A histidine on a loop stands out from the leucines and prolines of the target surface considered here, where flexible-looking loops meet a helix and part of a sheet. The target is a bacterial NIF system FeS cluster assembly NifU C-terminal domain-containing protein, and the binder is a nanobody of 116 residues.

Target sequence: MDTSTETVITITDEALEQITALRDQEAIPGLALGIRISGVGSQGFIYETAFLRPEDVDDGDHIEEHATIPVAIPQESVDQLRGSVLDLTPDTGGLVLRNPNPATPPLGDPSEDLELEGSVEERIRTLLDKRINPAIASHGGIATLVRVELPLAYLELGGGCQGCGLAAMTLRQGIEATIKDQIPEIDEVVDVTNHDLGENPFYV

Starting nanobody: EVQLVESGGGLVQPGRSLTLSCAASGFPVGNNAVGWYRQAPGKQRELVAAIFGRTTNYADSVKGRFTISRDNAKNSIYLQMNSLRPEDTALYYCAAHFVEQGEDYWGQGTQVTVSS

This is the structural model for those sequences.
Amino acid sequence: MDTSTETVITITDEALEQITALRDQEAIPGLALGIRISGVGSQGFIYETAFLRPEDVDDGDHIEEHATIPVAIPQESVDQLRGSVLDLTPDTGGLVLRNPNPATPPLGDPSEDLELEGSVEERIRTLLDKRINPAIASHGGIATLVRVELPLAYLELGGGCQGCGLAAMTLRQGIEATIKDQIPEIDEVVDVTNHDLGENPFYV
Amino acid sequence: EVQLVESGGGLVQPGRSLTLSCAASGFPVGNNAVGWYRQAPGKQRELVAAIFGRTTNYADSVKGRFTISRDNAKNSIYLQMNSLRPEDTALYYCAAHFVEQGEDYWGQGTQVTVSS
Repeated sequence: MDTSTETVITITDEALEQITALRDQEAIPGLALGIRISGVGSQGFIYETAFLRPEDVDDGDHIEEHATIPVAIPQESVDQLRGSVLDLTPDTGGLVLRNPNPATPPLGDPSEDLELEGSVEERIRTLLDKRINPAIASHGGIATLVRVELPLAYLELGGGCQGCGLAAMTLRQGIEATIKDQIPEIDEVVDVTNHDLGENPFYV
Repeated sequence: EVQLVESGGGLVQPGRSLTLSCAASGFPVGNNAVGWYRQAPGKQRELVAAIFGRTTNYADSVKGRFTISRDNAKNSIYLQMNSLRPEDTALYYCAAHFVEQGEDYWGQGTQVTVSS
């Protein structure tokens, strides 16, 4: 859905008041609020916020106006931040982002070197063989590349990756996170698994 | 502390609708796979609907009748149940899955009874 007239984030009135007060304390004209996702931790996305001088905003950043303050978001963070609400916590008065998007850590040992070479397809197959499938095998899962139609990768998922339960959904999202982390050409992983086991799409 | 509190259950006639709500605290609902399970007397607990990111899943028995949704600003999830049938009678639980702990957290449940 293209909603190009909509902002990426929403800022509550309470949060906007606090942000404006903090910006005004800097006594520097033209400051923007920069928001980016710098990583994924055990409790979700890791956010970095800062007031930025106009010259420090990158030319490619997404800029949106929130009443009296511009918000600058790096393009790589836009999709992961879409639909987030910047709010105040009632206890401390600190800022919090309430983000609708999943922050599943990539699978496997990130300290292990993995050399990915070749076409997008070849790199995905290597990633599946060397990192993803070993990581999901203990849960009985397997993932197979069906095809690539950039920016999409189509996978068939088996075993513990099948089904509708919360654990299976979480595992599928871990697979996607790993591919997107290691294969920059891929924006989305599509599950094309045949759901013959217990599913019938023609009878609802 | 993680908490999930369900509400909205009740007694309804077949063919009618209900909306269940689950208020979450202690974690953002948008960061986890969350959903609804139900358990009828003498049966095992079964998934009804789940949402994670932009992806939703439904049990075959409820597809086209039930809709799960999420409101991140209110940190809540909802189950809209239309065209209710007597076999939908069950205790409905809100649940969330946490990868680091490898476990699901559960609410106390809200009863839905569909009867003439």

Nothing was measured: every structure was predicted, and every effect on binding was a computed judgment of the modelled interface. A script chose the mutations and applied them to the baseline, meaning the best design so far. Residues are numbered sequentially along each chain, not by an antibody scheme.

## Step 1: A95I

The mutation A95I, at the base of the binder's CDR3, ranked lower than the starting design. Isoleucine added a branched hydrocarbon where alanine had only a methyl group. Neither design could be placed on the target with confidence, so no contacts explained the drop, and the start remained the baseline.

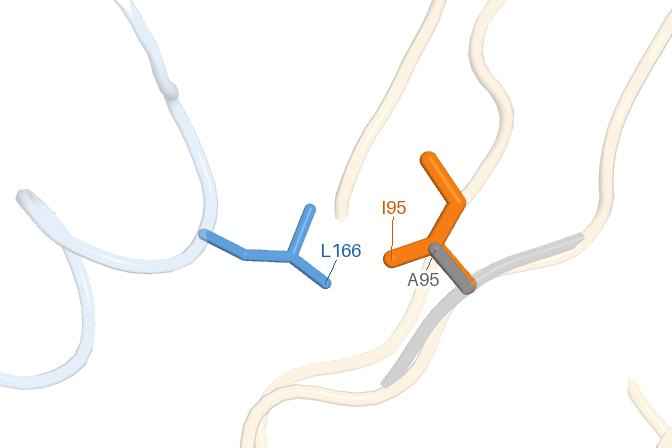
A95I beside target L166, with the old side chain in gray, the new one in orange and the target in blue. Each close-up shows one of several predicted models, with close polar atoms joined by dashes; some don't hold up in repeat predictions, and the text doesn't count them.

## Step 2: N31Y and A96G

Together, N31Y in CDR1 and A96G in CDR3 scored below the baseline and were dropped. One introduced a large ring and the other removed a methyl group. The binder's placement was still uncertain, and their effects could not be separated.

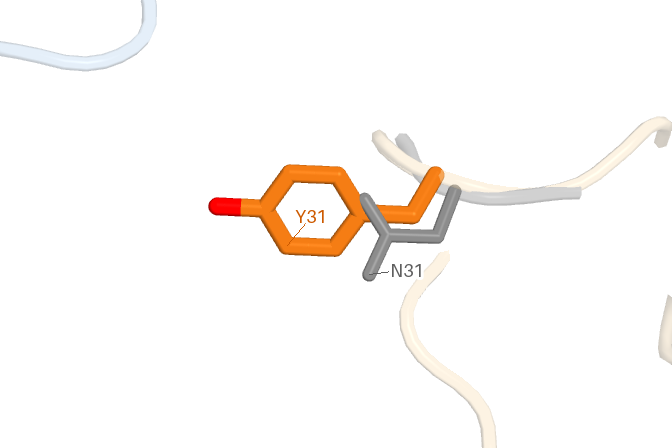
N31Y, with no target residue near enough to be drawn.

## Step 3: V99Y

With V99Y in CDR3, predicted affinity increased. The complex now had a well-defined arrangement: the tyrosine lay against target L107, H139, T170 and L171, and its backbone hydrogen-bonded to H139. A broad ring probably spanned this partly hydrophobic patch in a way that the short valine could not. This design became the baseline.

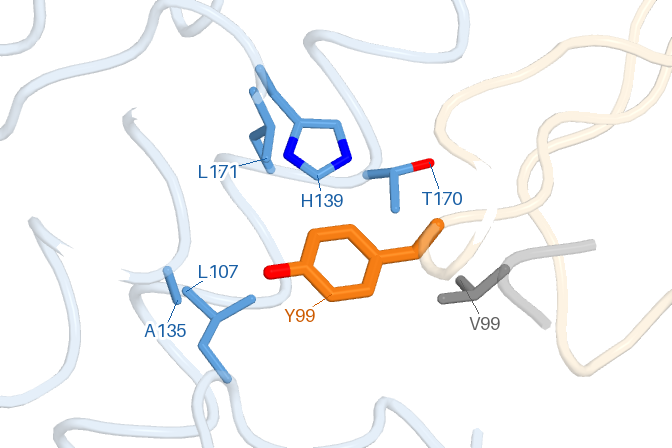
V99Y among target L107, A135, H139, T170 and L171.

## Step 4: N31T

N31T in CDR1 left predicted affinity essentially unchanged. The asparagine had hydrogen-bonded to the backbone of target Q43, whereas threonine rested against target F45 and N99 and made a main-chain hydrogen bond with A103. Elsewhere, binder T55 lost its hydrogen bond to target Q173. The gains and losses apparently balanced, and N31 stayed.

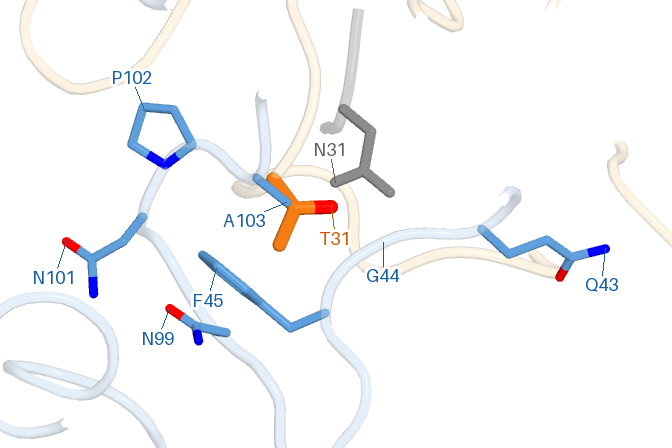
N31T with target Q43, F45, N99, A103 and their neighbours.

## Step 5: I51L

The CDR2 mutation I51L ranked level with the baseline and was not kept. Isoleucine and leucine have the same size and differ in where they branch. Each only grazed target M169, so the interface had little to gain or lose.

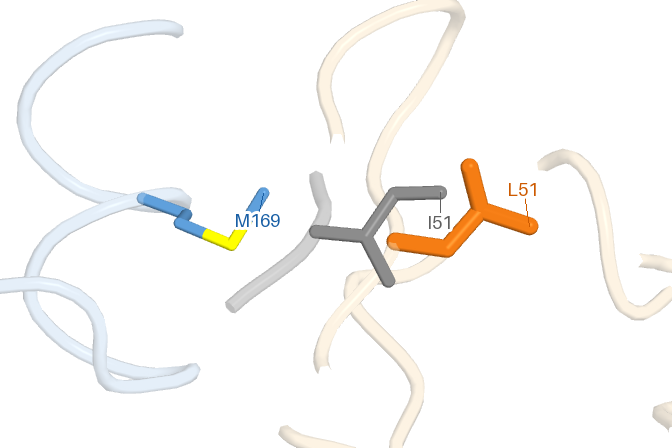
I51L near target M169.

## Step 6: V34M

V34M in CDR1 scored about the same as the baseline. Methionine is longer and more flexible than valine, yet it made the same marginal contact with target L166. The added length brought no new packing against the target, and V34 was retained.

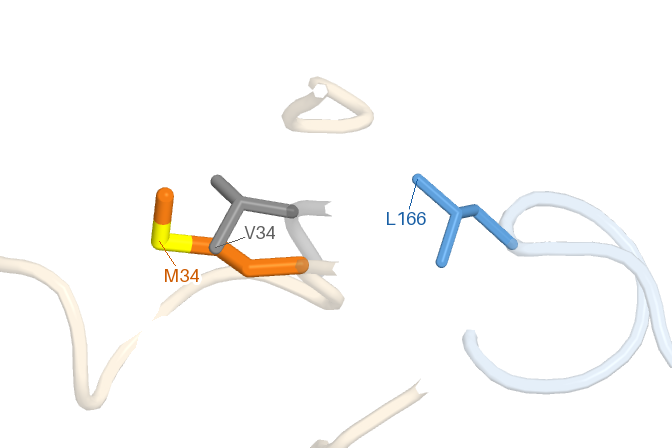
V34M near target L166.

## Step 7: F52Y and A95V

Combining F52Y in CDR2 with A95V in CDR3 made no appreciable difference to the ranking. Tyrosine kept the phenylalanine's contacts with target M169, T170 and Q173, reached P102 and hydrogen-bonded to T104. Valine sat more fully against target L166 than alanine had, but binder Y37 lost its hydrogen bond to that leucine's backbone. That loss may have offset the new contacts, and neither mutation was carried forward.

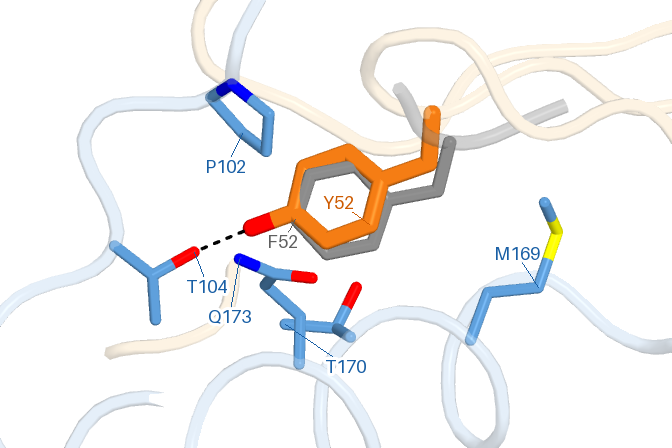
F52Y among target P102, T104, M169, T170 and Q173.

## Step 8: R54K

After R54K in CDR2, the binder was predicted to bind about as tightly as before. Arginine had only brushed target P100 and N101, and lysine kept the positive charge without any lasting contact. The position seemed peripheral in this arrangement, and the baseline stood.

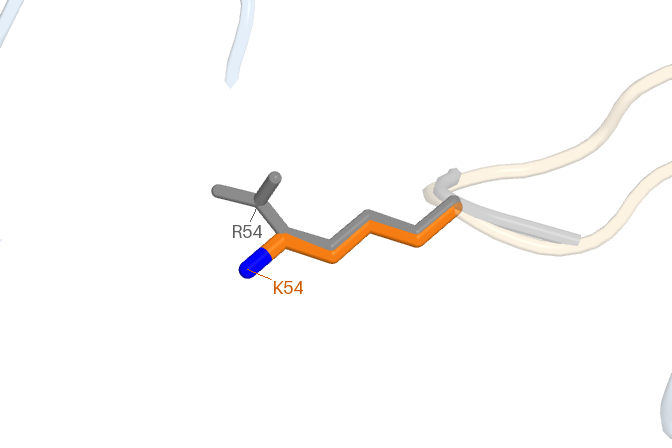
R54K, with no target residue close enough to appear.

## Step 9: N57E

N57E, also in CDR2, ranked higher and became the baseline. Asparagine had leaned on target C164. Glutamate instead lay along target M169 and formed a salt bridge with R172, probably suiting this helix because its short hydrocarbon stem could meet the methionine while its carboxylate met the arginine. Elsewhere, binder T55 came against target Q173, and binder N72 hydrogen-bonded to the backbone of target P100.

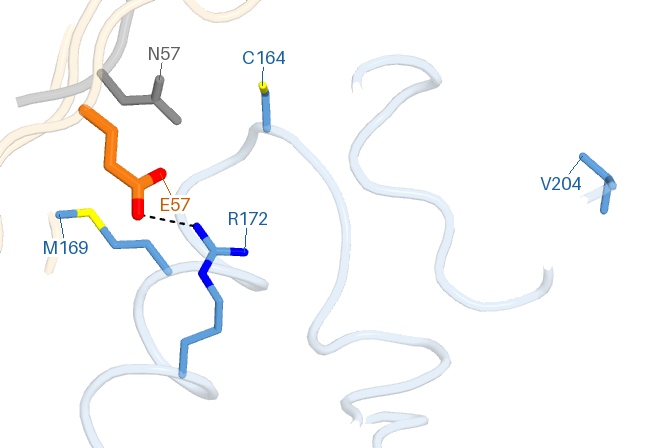
N57E with target C164, M169, R172 and V204.

## Step 10: E100Y

The design with E100Y in CDR3 was predicted to bind more tightly. Glutamate had found no stable partner, whereas tyrosine covered target V40, G41 and S42 and hydrogen-bonded to the backbone of V40. Small residues leave the main chain exposed, which plausibly suited a flat ring with a polar tip.

The change also spread across the interface. Binder N31 gained hydrogen bonds to the backbones of target N99 and N101, and a main-chain bond with A103. In exchange, binder T55 lost its contact with target Q173, binder N72 its hydrogen bond to target P100, and binder Y99 its contact with target L107. E100Y joined the baseline.

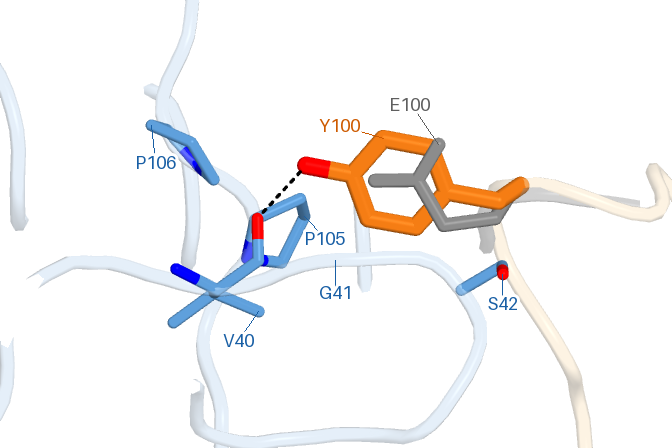
E100Y with target V40, G41, S42, P105 and P106.

## Step 11: T55E and G102N

T55E in CDR2 and G102N in CDR3, made together, scored above the baseline, and both were kept. Threonine had rested on target M169, while glutamate hydrogen-bonded to Q173, although it came close to the like charge of target E176. The new asparagine met target H139, where glycine had made no steady contact. The backbone of binder F52 also gained a hydrogen bond to target Q173. These additions seemingly outweighed any repulsion, but neither mutation was tested alone.

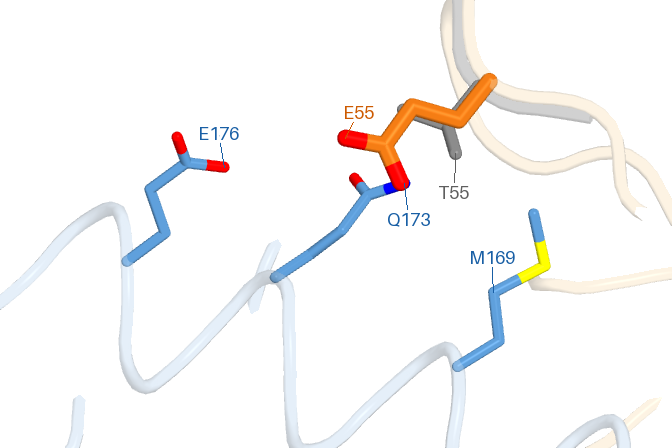
T55E beside target M169, Q173 and E176.

## Step 12: N31W and V34M

Predicted affinity decreased sharply with the CDR1 pair N31W and V34M, and both were discarded. The binder could no longer be placed reliably. In the baseline, N31 had hydrogen-bonded along the target loop from N99 to A103, while V34 had hardly reached target L166. Because V34M alone had been neutral on an earlier baseline, the bulky tryptophan was the likelier cause, though this step did not isolate it.

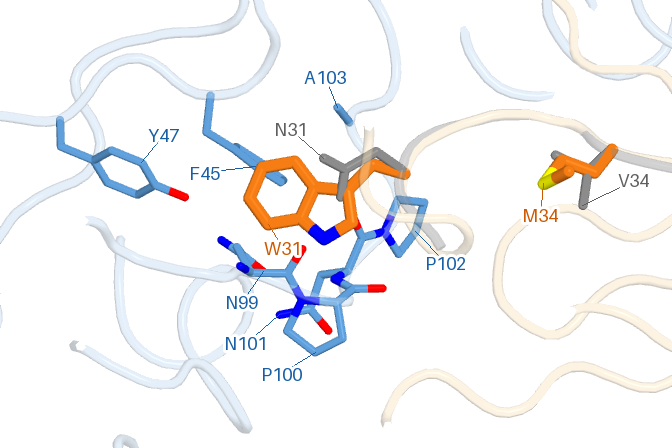
N31W and V34M with target F45, Y47 and the stretch from N99 to A103.

## Step 13: P28A

P28A in CDR1 ranked far lower and was rejected. The contacts did not explain this: both residues merely skimmed target N99, and binder L47 even gained a contact with target C164. Proline restricts the backbone, so one possibility was that it helped CDR1 hold its shape.

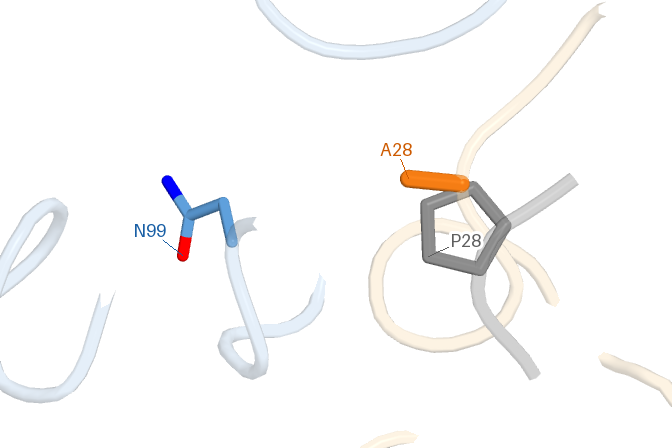
P28A near target N99.

## Step 14: A33G

With A33G in CDR1, the design scored far below the baseline, so alanine stayed. Its methyl group had fitted against target L166, which glycine scarcely reached. The backbone of binder F52 also lost its hydrogen bond to target Q173, while binder R70 gained one to the backbone of target P100. Reduced hydrophobic packing and a more flexible main chain may both have contributed.

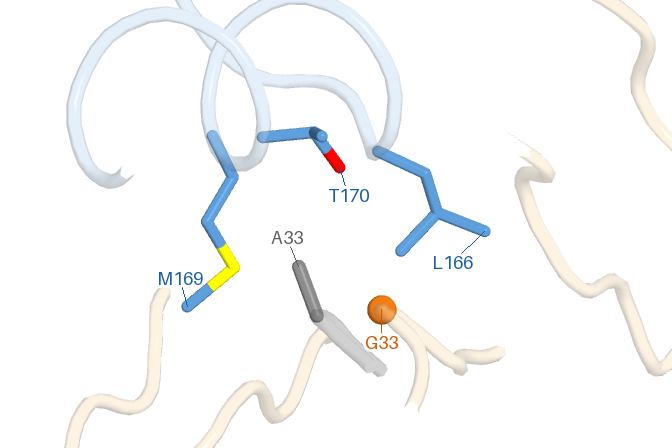
A33G beside target L166, M169 and T170.

## Step 15: Y99R

The CDR3 variant Y99R was predicted to bind much more weakly. Tyrosine had contacted target P105, H139, T170 and L171. Arginine kept only T170 of these, reaching instead to L107 and hydrogen-bonding to the backbone of P106.

The whole binder shifted, and its N31 lost the hydrogen bonds to target N99, N101 and A103. Binder A33 now met target M169, and binder R54 formed a salt bridge with target E188, but these did not compensate. A flexible, charged chain was probably a poor substitute for a ring on this patch, and Y99 remained.

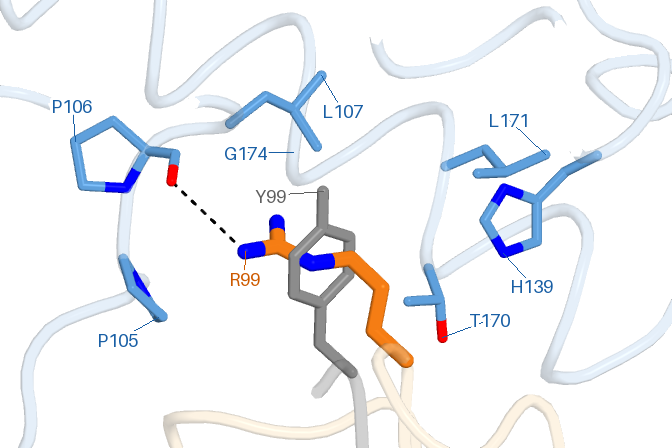
Y99R among target P105, P106, L107, H139, T170 and L171.

## Step 16: N31Y

N31Y, this time on its own, ranked far lower than the baseline and was not kept. Tyrosine found partners of its own, lying against target G44, Y47 and N99 and hydrogen-bonding to Y47 and the backbones of L97 and N99. However, it gave up the asparagine's bonds to target N101 and A103, and binder N72 came away from target P100. Since threonine had been tolerated earlier and every design with an aromatic residue here had fallen, the position appeared to favor a small polar side chain.

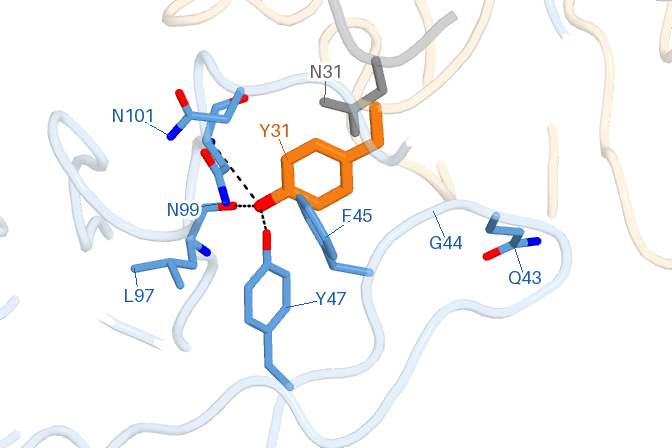
N31Y with target G44, Y47, L97, N99, N101 and nearby residues.

## Step 17: G30L

G30L in CDR1 brought a large decrease in predicted affinity. Glycine had lightly touched target P100, N101 and P102, and leucine pressed more firmly on the prolines. Next door, however, binder N31 lost its hydrogen bonds to target N99 and N101, and its main-chain bond with A103 gave way to a side-chain one. The added bulk probably disturbed the fit between the loops, and the baseline was unchanged.

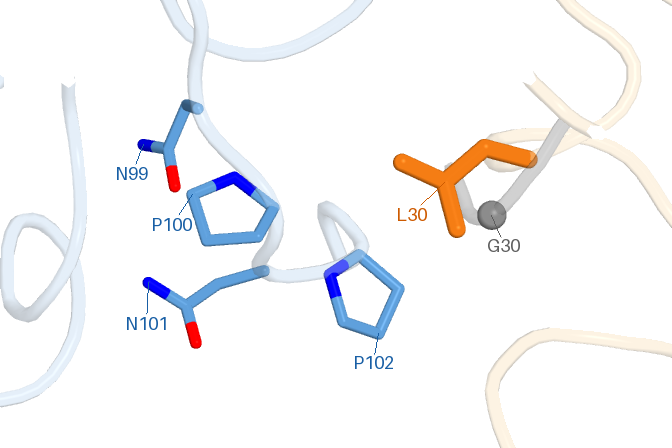
G30L beside target N99, P100, N101 and P102.

## Step 18: G30M

G30M scored far below the baseline and was set aside. Methionine extended over target R98, N99 and P100, in place of glycine's glancing contacts, but binder N72 lost touch with target P100 and binder Y100 with target S42. Unlike leucine, it did not cost N31 its hydrogen bonds, so that loss could not explain both results. More likely, the position needed glycine's small size or backbone freedom.

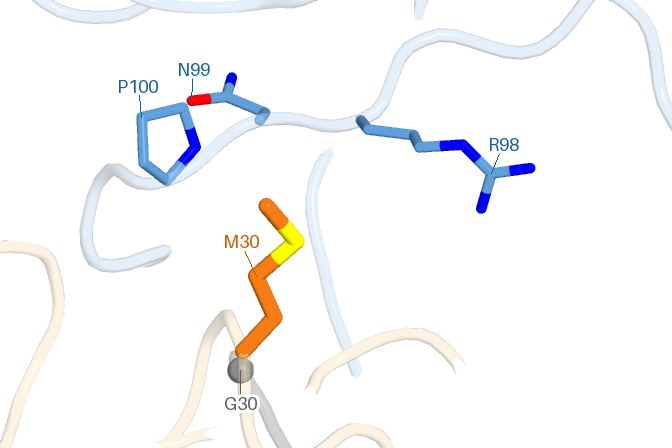
G30M beside target R98, N99 and P100.

## The final design

The best design was the one from step 11, carrying T55E, N57E, V99Y, E100Y and G102N. It ranked far higher than the start and had a confidently predicted interface.

Final nanobody: EVQLVESGGGLVQPGRSLTLSCAASGFPVGNNAVGWYRQAPGKQRELVAAIFGRETEYADSVKGRFTISRDNAKNSIYLQMNSLRPEDTALYYCAAHFYYQNEDYWGQGTQVTVSS

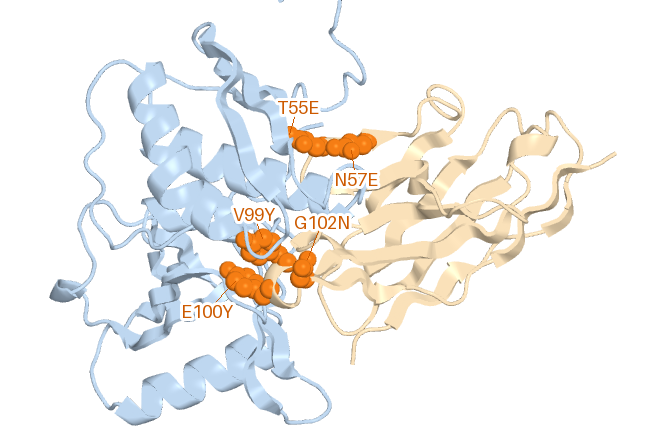
The whole final complex, with the target in pale blue, the binder in pale orange and the side chains that differ from the start as orange spheres.

## What the predictions favor

Against this target, the predictions favor aromatic side chains in CDR3: binder Y99 against target P105, H139, T170 and L171, and binder Y100 over target V40 to S42. In CDR2 they favor an acidic residue at 57, facing target R172. Binder E55 near target Q173 and binder N102 near target H139 are supported only as a pair.

The target helix also takes close packing from residues present at the start. Binder A33, Y37 and H97 surround target L166, and the ring of binder F52 covers target M169, T170 and Q173. In CDR1, the models favor a small polar residue at 31, with asparagine bonding to the target backbone from N99 to A103, alongside proline at 28 and glycine at 30.

The changes to avoid are bulky side chains at binder positions 30 and 31, arginine at 99, alanine at 28 and glycine at 33. Conservative swaps at 34, 51 and 54 offer no predicted gain. A new contact is best judged together with what it displaces, since several mutations gained partners of their own while the interface as a whole ranked lower.